Changes to a nanobody against galectin

The target is galectin, with the sequence: MFLFSWVIVVTHLNIQPGDHIELKGQVAPDAKSFAVNLGRSGLDLALYFNPRFESQGDAWTIVCNSLQKGEWGEEQREPRFPFQQGQEGKMTFSFDAQEMCVTLQEHLELTFPNRLGLETISFLSVEGDFKVTSLKFK

The starting nanobody, numbered sequentially along its chain, is: QLQLVESGGGLVQAGGSLRLSCTASGSTSDMGWFRQGPGKEREFVASIVWRIGSTYYADSVKGRFTISRDNAKNTLYLQMNSLKSEDTAVYYCAALRYQYDGPPEVHWGKGTRVTVSS

This is the structural model for those sequences.
């Protein structure tokens, strides 16, 4: 059985500091995890945003990391977890020179250092137990 | 488990050309080339999003290097033209593979040496 049926990849983006990426979708009823990736390419990620419902020994935890020069950085964990299996999730991404910012449901905001120092985001992907229904660039 | 085998390195005169290859033993989401020169940190060279063919290049190689792929052979290429002494390095193939339950893993080849003589 193929278990990663919903993968979206968007390239050739020209997202600048101050721009917003709004992402909505349906969390699978039995979701274990999903990820939203932002960066220059799939091998240069300023943000790996990974809500884990039950995955890798974590439960109900958002894990953020970066992929720089082919190496994963130090994980940052956020225990506040606004997503629910079987329900819609909404995420809004932005960034500046210092940090990646994610605005989530229930007025939760989290930040993550802009370790790569990217001045533009040209790559976005979504993978895992999340079916994208809306993707808007503002 | 994922095997990456590079080939095509060698000695070449400045201004010359060389083509590197990297064959993967299974599917990947992204592949690319990194290099490490004498006494330097490993640095990004170029990458490609495997499914759609979109490419990225480091500024130092734009216009001189071309990354490409052959889906049928599961093979990544790097065409290096107008080579300079500063391109001397071990070139590593890298691949990102998404997992069903876990973070994406980066797999590395053993590298192929490129020496550019003046």
């Amino acid at each position: 059985m193929f278990l990663f049926s919903w993968v979206i990849v968007v390239t050739h983006l020209n997202i600048q500091p101050g721009d917003h990426i709004e992402l909505k979708g349906q969390v699978a009823p039995d979701a274990k995890s999903f990820a939203v990736n932002l960066g220059r390419s799939g091998l240069d990620l300023a943000l790996y945003f990974n809500p884990r419902f039950e995955s890798q020994g974590d439960a109900w935890t958002i894990v953020c990391n970066s992929l720089q020069k082919g190496e994963w950085g130090e994980e940052q964990r956020e225990p506040r977890f606004p997503f629910q299996q079987g329900q819609e999730g909404k995420m809004t991404f932005s960034f500046d020179a210092q940090e990646m910012c994610v605005t989530l449901q229930e007025h939760l905001e989290l930040t993550f250092p802009n370790r790569l120092g990217l001045e533009t985001i040209s790559f976005l992907s979504v993978e895992g137990d999340f079916k994208v229904t809306s993707l808007k660039f503002k | 488990q994922l095997q990456l085998v590079e080939s095509g390195g060698g000695l070449v005169q400045a201004g010359g050309s060389l083509r590197l290859s990297c064959t993967a033993s299974g599917s990947t989401s992204d592949m690319g080339w990194f290099r490490q020169g004498p006494g330097k940190e490993r640095e990004f060279v170029a990458s490609i999003v495997w499914r759609i063919g979109s490419t990225y290049y480091a500024d130092s190689v734009k216009g001189r290097f071309t990354i490409s792929r052959d889906n049928a052979k599961n093979t990544l290429y790097l065409q290096m033209n107008s080579l300079k002494s500063e391109d001397t390095a071990v070139y590593y193939c890298a691949a990102l593979r998404y997992q069903y339950d876990g973070p994406p893993e980066v797999h590395w080849g053993k590298g192929t040496r490129v020496t550019v003589s003046s």

All structures and effects on binding described here are computed predictions, and none has been measured in a laboratory.

The first mutant makes the binder changes D30->T and V49->T. D30 rests against the target's G42 and L43, and V49 against its F123. The predicted effect is strongly negative. The mutant has no reliable placement on the target, so there are no new contacts to explain why. One possibility is that threonine's hydroxyl is poorly suited to the nonpolar contact valine makes. The starting design remains the parent sequence, against which the next mutant is judged.

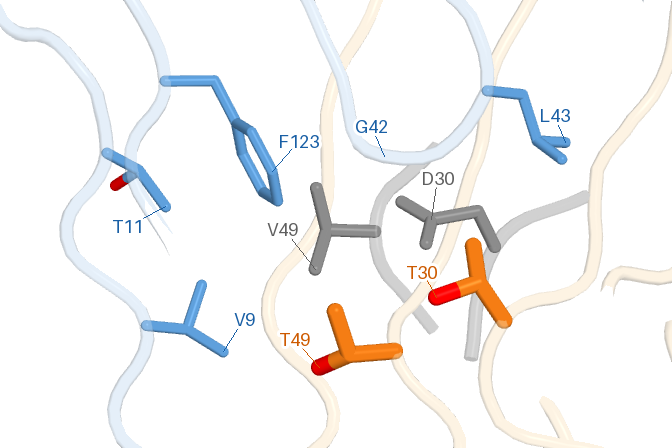
D30->T and V49->T near target V9, G42, L43 and F123, with old side chains in gray, new ones in orange and target residues in blue. In every panel, a dashed line is a polar contact in that particular model; the description keeps to bonds found in a majority of the models.

Next come S54->E and Y98->F. Binder S54 hydrogen bonds to target T11, while Y98 hydrogen bonds to target N37 and lies against E127. Computed binding goes down sharply, and no dependable complex emerges. Phenylalanine lacks tyrosine's polar tip, and glutamate puts a long, charged group where a small one sat. Either could be responsible, and neither is kept.

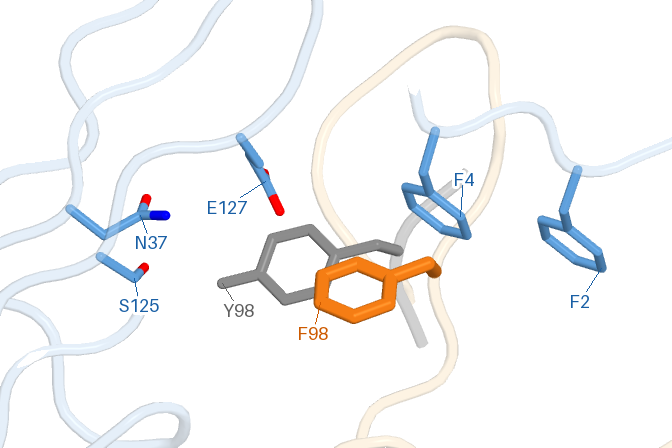
Y98->F with target F2, F4, N37, S125 and E127.

Y56->E is paired with G102->I. Binder Y56 lies on the target's R40 and S41, and G102 only grazes its Y48, S55 and Q56. This pair is expected to help. E56 keeps the same neighbours, and I102 settles against target Q56 with a backbone hydrogen bond. Binder V49, T55 and L96 gain contacts with target V9, H12 and L43 respectively, although D101 loses its bond to target S55. An acid beside R40 and a larger surface against Q56 are both plausible reasons. Both changes enter the parent sequence.

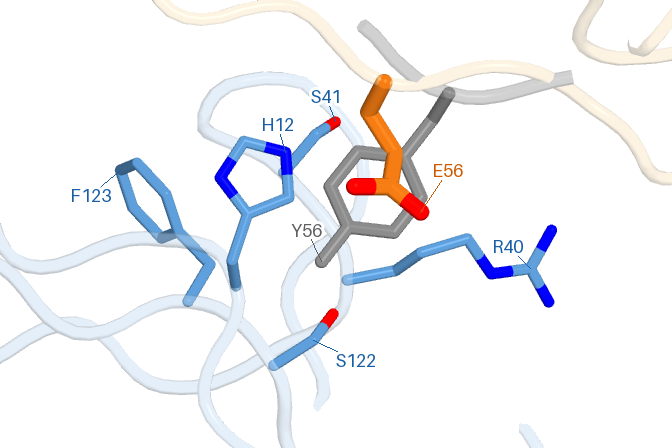
Y56->E with target H12, R40, S41, S122 and F123.

Another mutant combines Q99->L with I102->G. Binder Q99 brushes the target's F4 and S5, and I102 sits on its Q56. Computed binding goes down. L99 finds no lasting partner, G102 hardly reaches Q56, and contacts with target S41 and L43 are lost elsewhere. Removing the isoleucine may loosen the binder's loop, though the leucine could also contribute. The parent sequence stands.

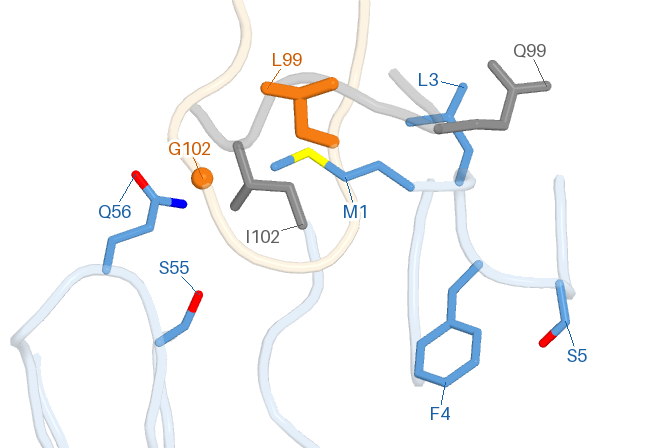
I102->G and Q99->L with target F4, S5, S55 and Q56.

D30->T returns, now with E105->K. Binder D30 contacts target G42 and L43, while E105 is at the fringe of target W72. The predicted effect is positive, and both changes are carried forward. The new residues touch what the old ones did, so their contacts do not explain the gain. Elsewhere, binder F44 and S47 move onto target L43, while hydrogen bonds to target S41 and T11 disappear. Since T30 is tolerated here, V49->T becomes the likelier cause of the first mutant's result.

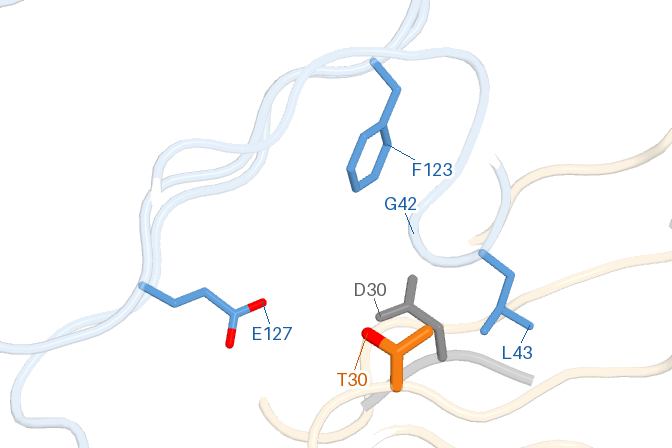
D30->T with target G42, L43, F123 and E127.

The next changes are S54->D and P103->L. In the parent sequence, S54 now lies against target V9, and P103 skims target E75. The pair is expected to hurt a great deal and is dropped. The binder shifts, with D54 hydrogen bonding to target T11 and L103 meeting target Q56, but contacts with target L43 and F123 are given up. An acid may be unwelcome at position 54, or the loop may need proline's rigidity at 103.

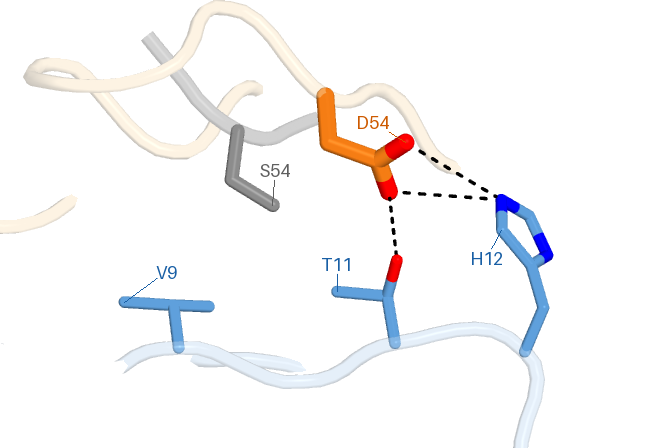
S54->D with target V9, T11 and H12.

Y98->F, Q99->Y and I102->G all fall in the binder's third antigen-binding loop. Y98 lies against target Y48, W72 and E127, while target Q56 is touched lightly by Q99 and more fully by I102. Computed binding goes down steeply. In a shifted complex, F98 meets target W6 and E127, Y99 grazes the start of the target chain, and G102 keeps little contact with Q56. Binder F34, F44 and S47 also lose contacts, which suggests that altering this loop disturbs the wider interface. None of the changes is kept.

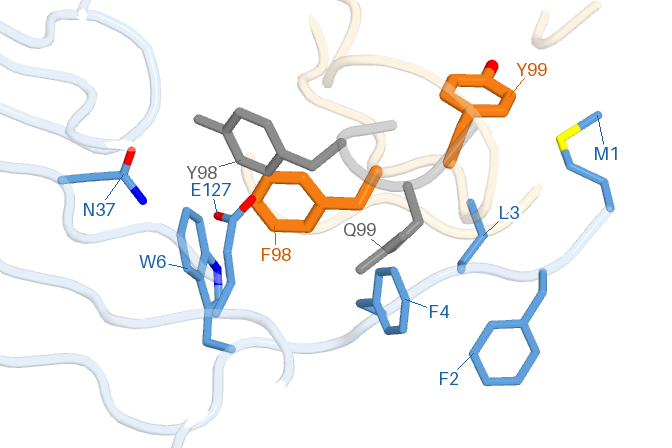
Y98->F and Q99->Y with target M1, F2, L3, W6, N37 and E127.

Q99->Y is then tried with P104->A. Binder Q99 is marginally in touch with target Q56, and P104 sits against the rings of target Y48 and W72. The predicted effect is negative, leaving the parent sequence as it is. Y99 reaches target E127, and A104 keeps W72 but loses Y48. Proline fits well against aromatic faces, so the smaller alanine probably covers this patch less well, although its effect is not isolated.

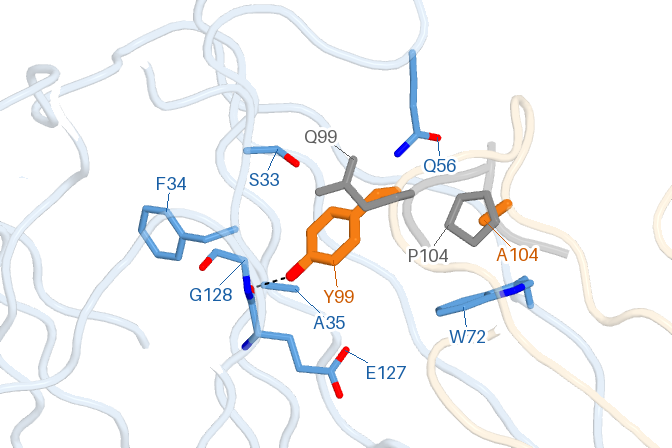
Q99->Y and P104->A with target S33, Q56, W72 and E127.

S47->Y and V106->Y replace binder residues that contact target L43 and G70 respectively. These changes are expected to hurt severely and are not retained. No trustworthy arrangement of the two proteins is found. Both old side chains are small and already reach the target, so there may be no room for a tyrosine ring at one or both sites.

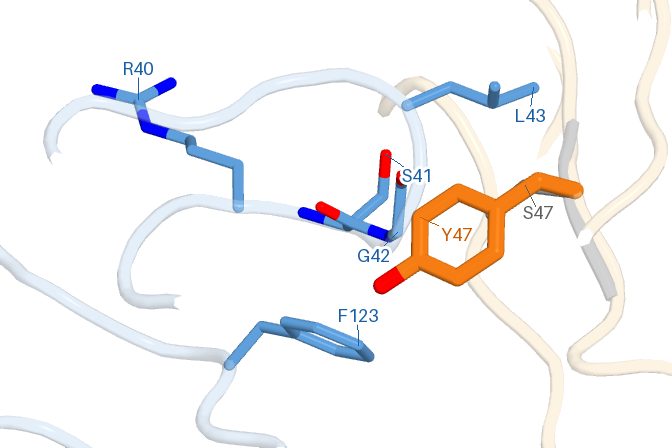
S47->Y, with the mutant laid onto the parent's pose, near target R40, S41, G42, L43 and F123.

Q99->L and I102->G are repeated on the current parent sequence, which includes T30 and K105. Here Q99 brushes target Q56 and I102 rests on it. The predicted effect is strongly negative, and the pair is again discarded. L99 has no stable contact, and G102 makes only a backbone hydrogen bond to Q56. Contacts with target V7, V9 and L43 are lost as well. A backbone bond alone apparently cannot make up for the side chains removed.

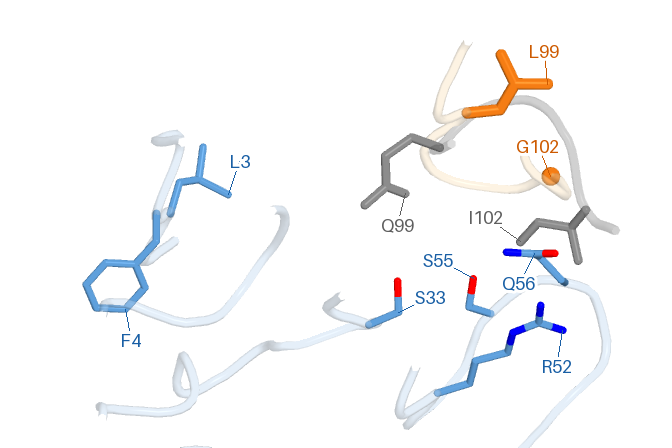
I102->G and Q99->L with target L3, F4, R52, S55 and Q56.

The following mutant carries T28->D, Q99->N and I102->W. Binder T28 has no regular target partner, Q99 just reaches target Q56, and I102 leans on that same residue. Computed binding goes down by a wide margin. D28 and N99 form no lasting contacts, while W102 reaches target Y48 and bonds to Q56 through the backbone. The binder moves and loses contacts with target L43 and F123, perhaps to accommodate the bulky tryptophan. The parent sequence is unchanged.

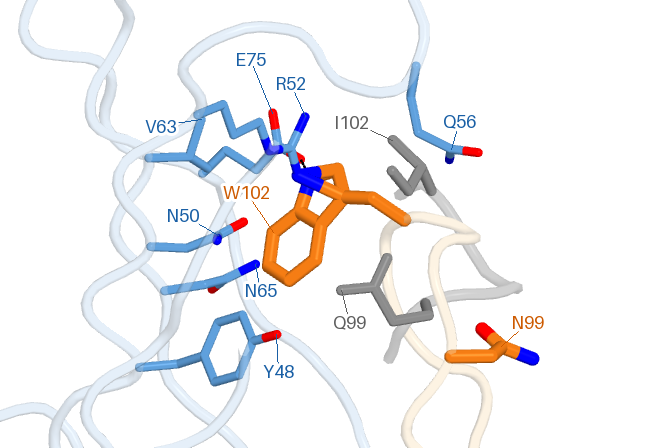
I102->W and Q99->N with target Y48, N50, R52, Q56 and E75.

T30->D is combined with Y100->N. Binder T30 touches target G42 and L43, and Y100 hydrogen bonds to the backbone of target M1. Computed binding goes up, and both changes join the parent sequence. D30 touches only G42, and N100 has no persistent partner, so the local contacts do not account for the result. The binder repositions, letting its S54 hydrogen bond to target T11 and H12. Releasing the end of the target chain may permit that move.

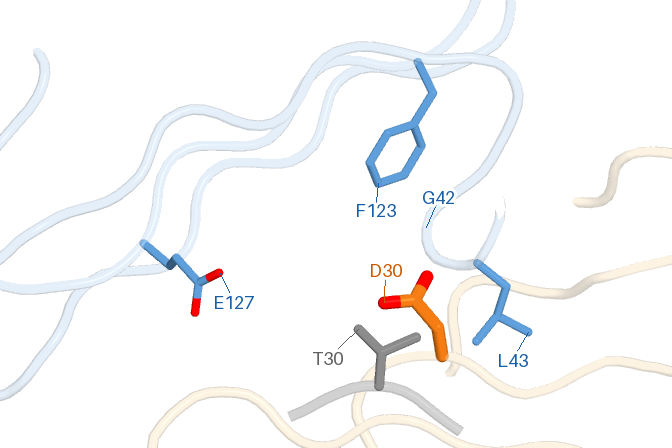
T30->D with target G42, L43, F123 and E127.

D30->I, S54->G and Y98->K are made together. Binder D30 touches target G42, and S54 hydrogen bonds to target T11 and H12. Y98 lies on target V7 and E127 and bonds to S125. The set is expected to help and is carried forward. I30 contacts target W6, G42 and L43, whereas G54 and K98 only graze target T11 and S5 respectively. Binder F34, E41 and F44 gain contacts with target G70, K69 and D44, in that order. Isoleucine plausibly suits the nonpolar W6 and L43 better than aspartate does, but no single change can be credited.

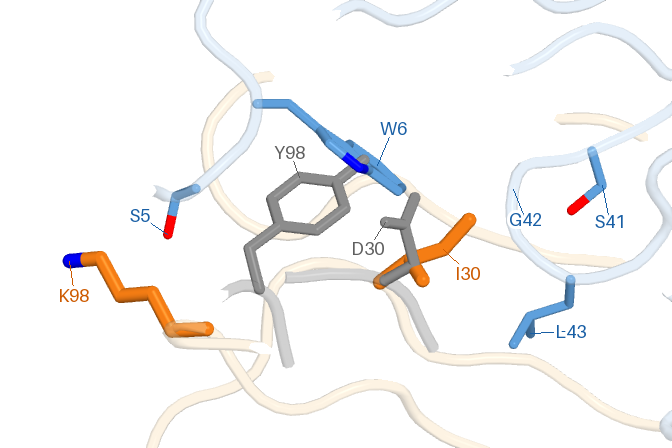
Y98->K and D30->I, with the old binder laid onto the new pose, near target S5, W6, G42 and L43.

A95->G and K98->L alter binder residues with only faint contacts, to target L43 and S5 respectively. The predicted effect is large and negative, so neither stays. G95 loses touch with the target and L98 meets target V7. Binder E56 loses a hydrogen bond to target S122, and I102 trades its packing against target Q56 for a backbone bond. Glycine may destabilize the base of the loop. Position 98 may also prefer a polar tip, which would agree with the phenylalanine mutants.

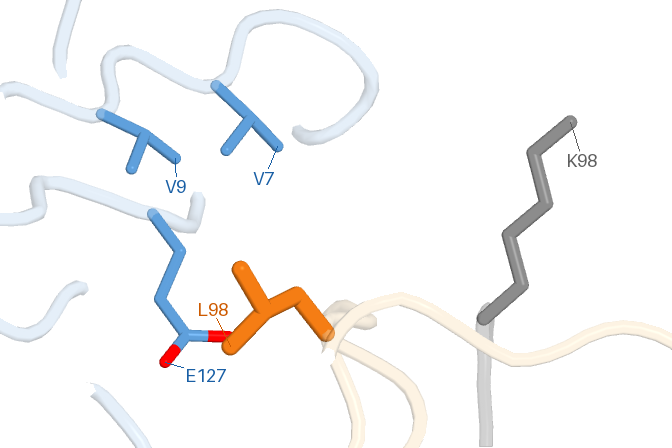
K98->L, with the old binder laid onto the new pose, near target V7, V9 and E127.

G54->S comes with P103->D. Binder G54 scarcely meets target T11, while P103 now sits against target Y48 and W72. Computed binding goes down heavily, and the parent sequence is retained. The complex is too uncertain to read contacts from. Serine was tolerated at 54 in earlier parents, so the likelier cause is the exchange of a rigid, nonpolar proline for a charge beside aromatic rings.

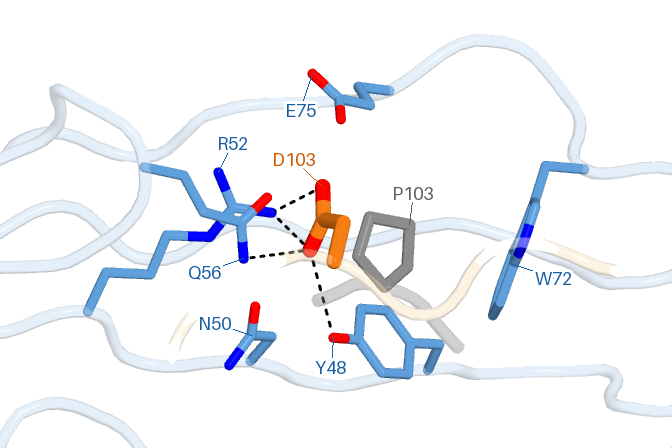
P103->D with target Y48, N50, R52, W72 and E75.

I30->F is tried with G32->Y. Binder I30 lies among target W6, G42 and L43, and G32 makes glancing contact with L43. The pair is expected to hurt greatly and is not kept. No credible bound position results. The two added rings would point toward the same part of the target, making crowding a reasonable guess.

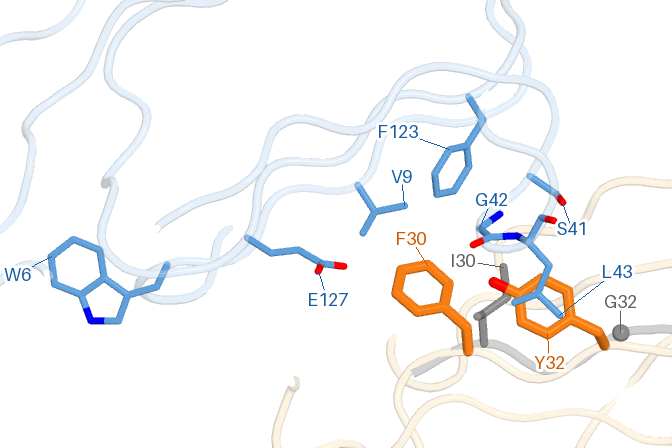
I30->F and G32->Y with target W6, G42, L43 and F123.

The best design overall is the one produced by the D30->I, S54->G and Y98->K mutant, which also inherits Y56->E, Y100->N, G102->I and E105->K. Its computed binding is far better than that of the starting nanobody, and its interface is predicted with confidence. Its sequence is: QLQLVESGGGLVQAGGSLRLSCTASGSTSIMGWFRQGPGKEREFVASIVWRIGGTEYADSVKGRFTISRDNAKNTLYLQMNSLKSEDTAVYYCAALRKQNDIPPKVHWGKGTRVTVSS

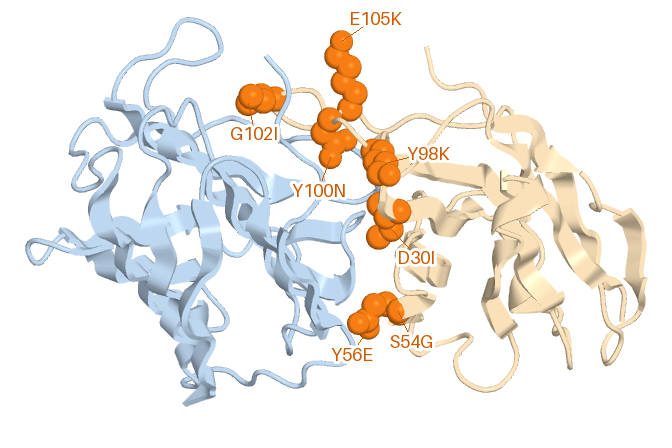
The whole final complex, with the target in pale blue, the binder in pale orange and side chains that differ from the start as orange spheres.

Against this target, the predictions favor nonpolar side chains that fit without crowding. Binder I30, F34 and L96 gather around target L43, and V49 and I52 cover target V9, with I30 and V49 also reaching W6. The binder prolines at 103 and 104 lie against target Y48 and W72, isoleucine at 102 meets target Q56, and V106 and W108 contact target L67 and G70.

The favored polar contacts are binder E41 forming a salt bridge with target K69, R42 with target E71, and hydrogen bonds from S47 to target S41, from T55 to target H12, and from E56 to target H12 and S122. The better-predicted designs also have a small, uncharged residue at binder position 54, a polar-tipped one at 98 and glutamine at 99, although the final contacts do little to explain these preferences.

The predictions disfavor mutants with new aromatic bulk at binder positions 30, 32, 47, 102 or 106, threonine at 49, an acid at 54, glycine at 95 or 102, or a replacement for P103 or P104. Every change was made alongside at least one other, so each of these preferences is an inference from combinations.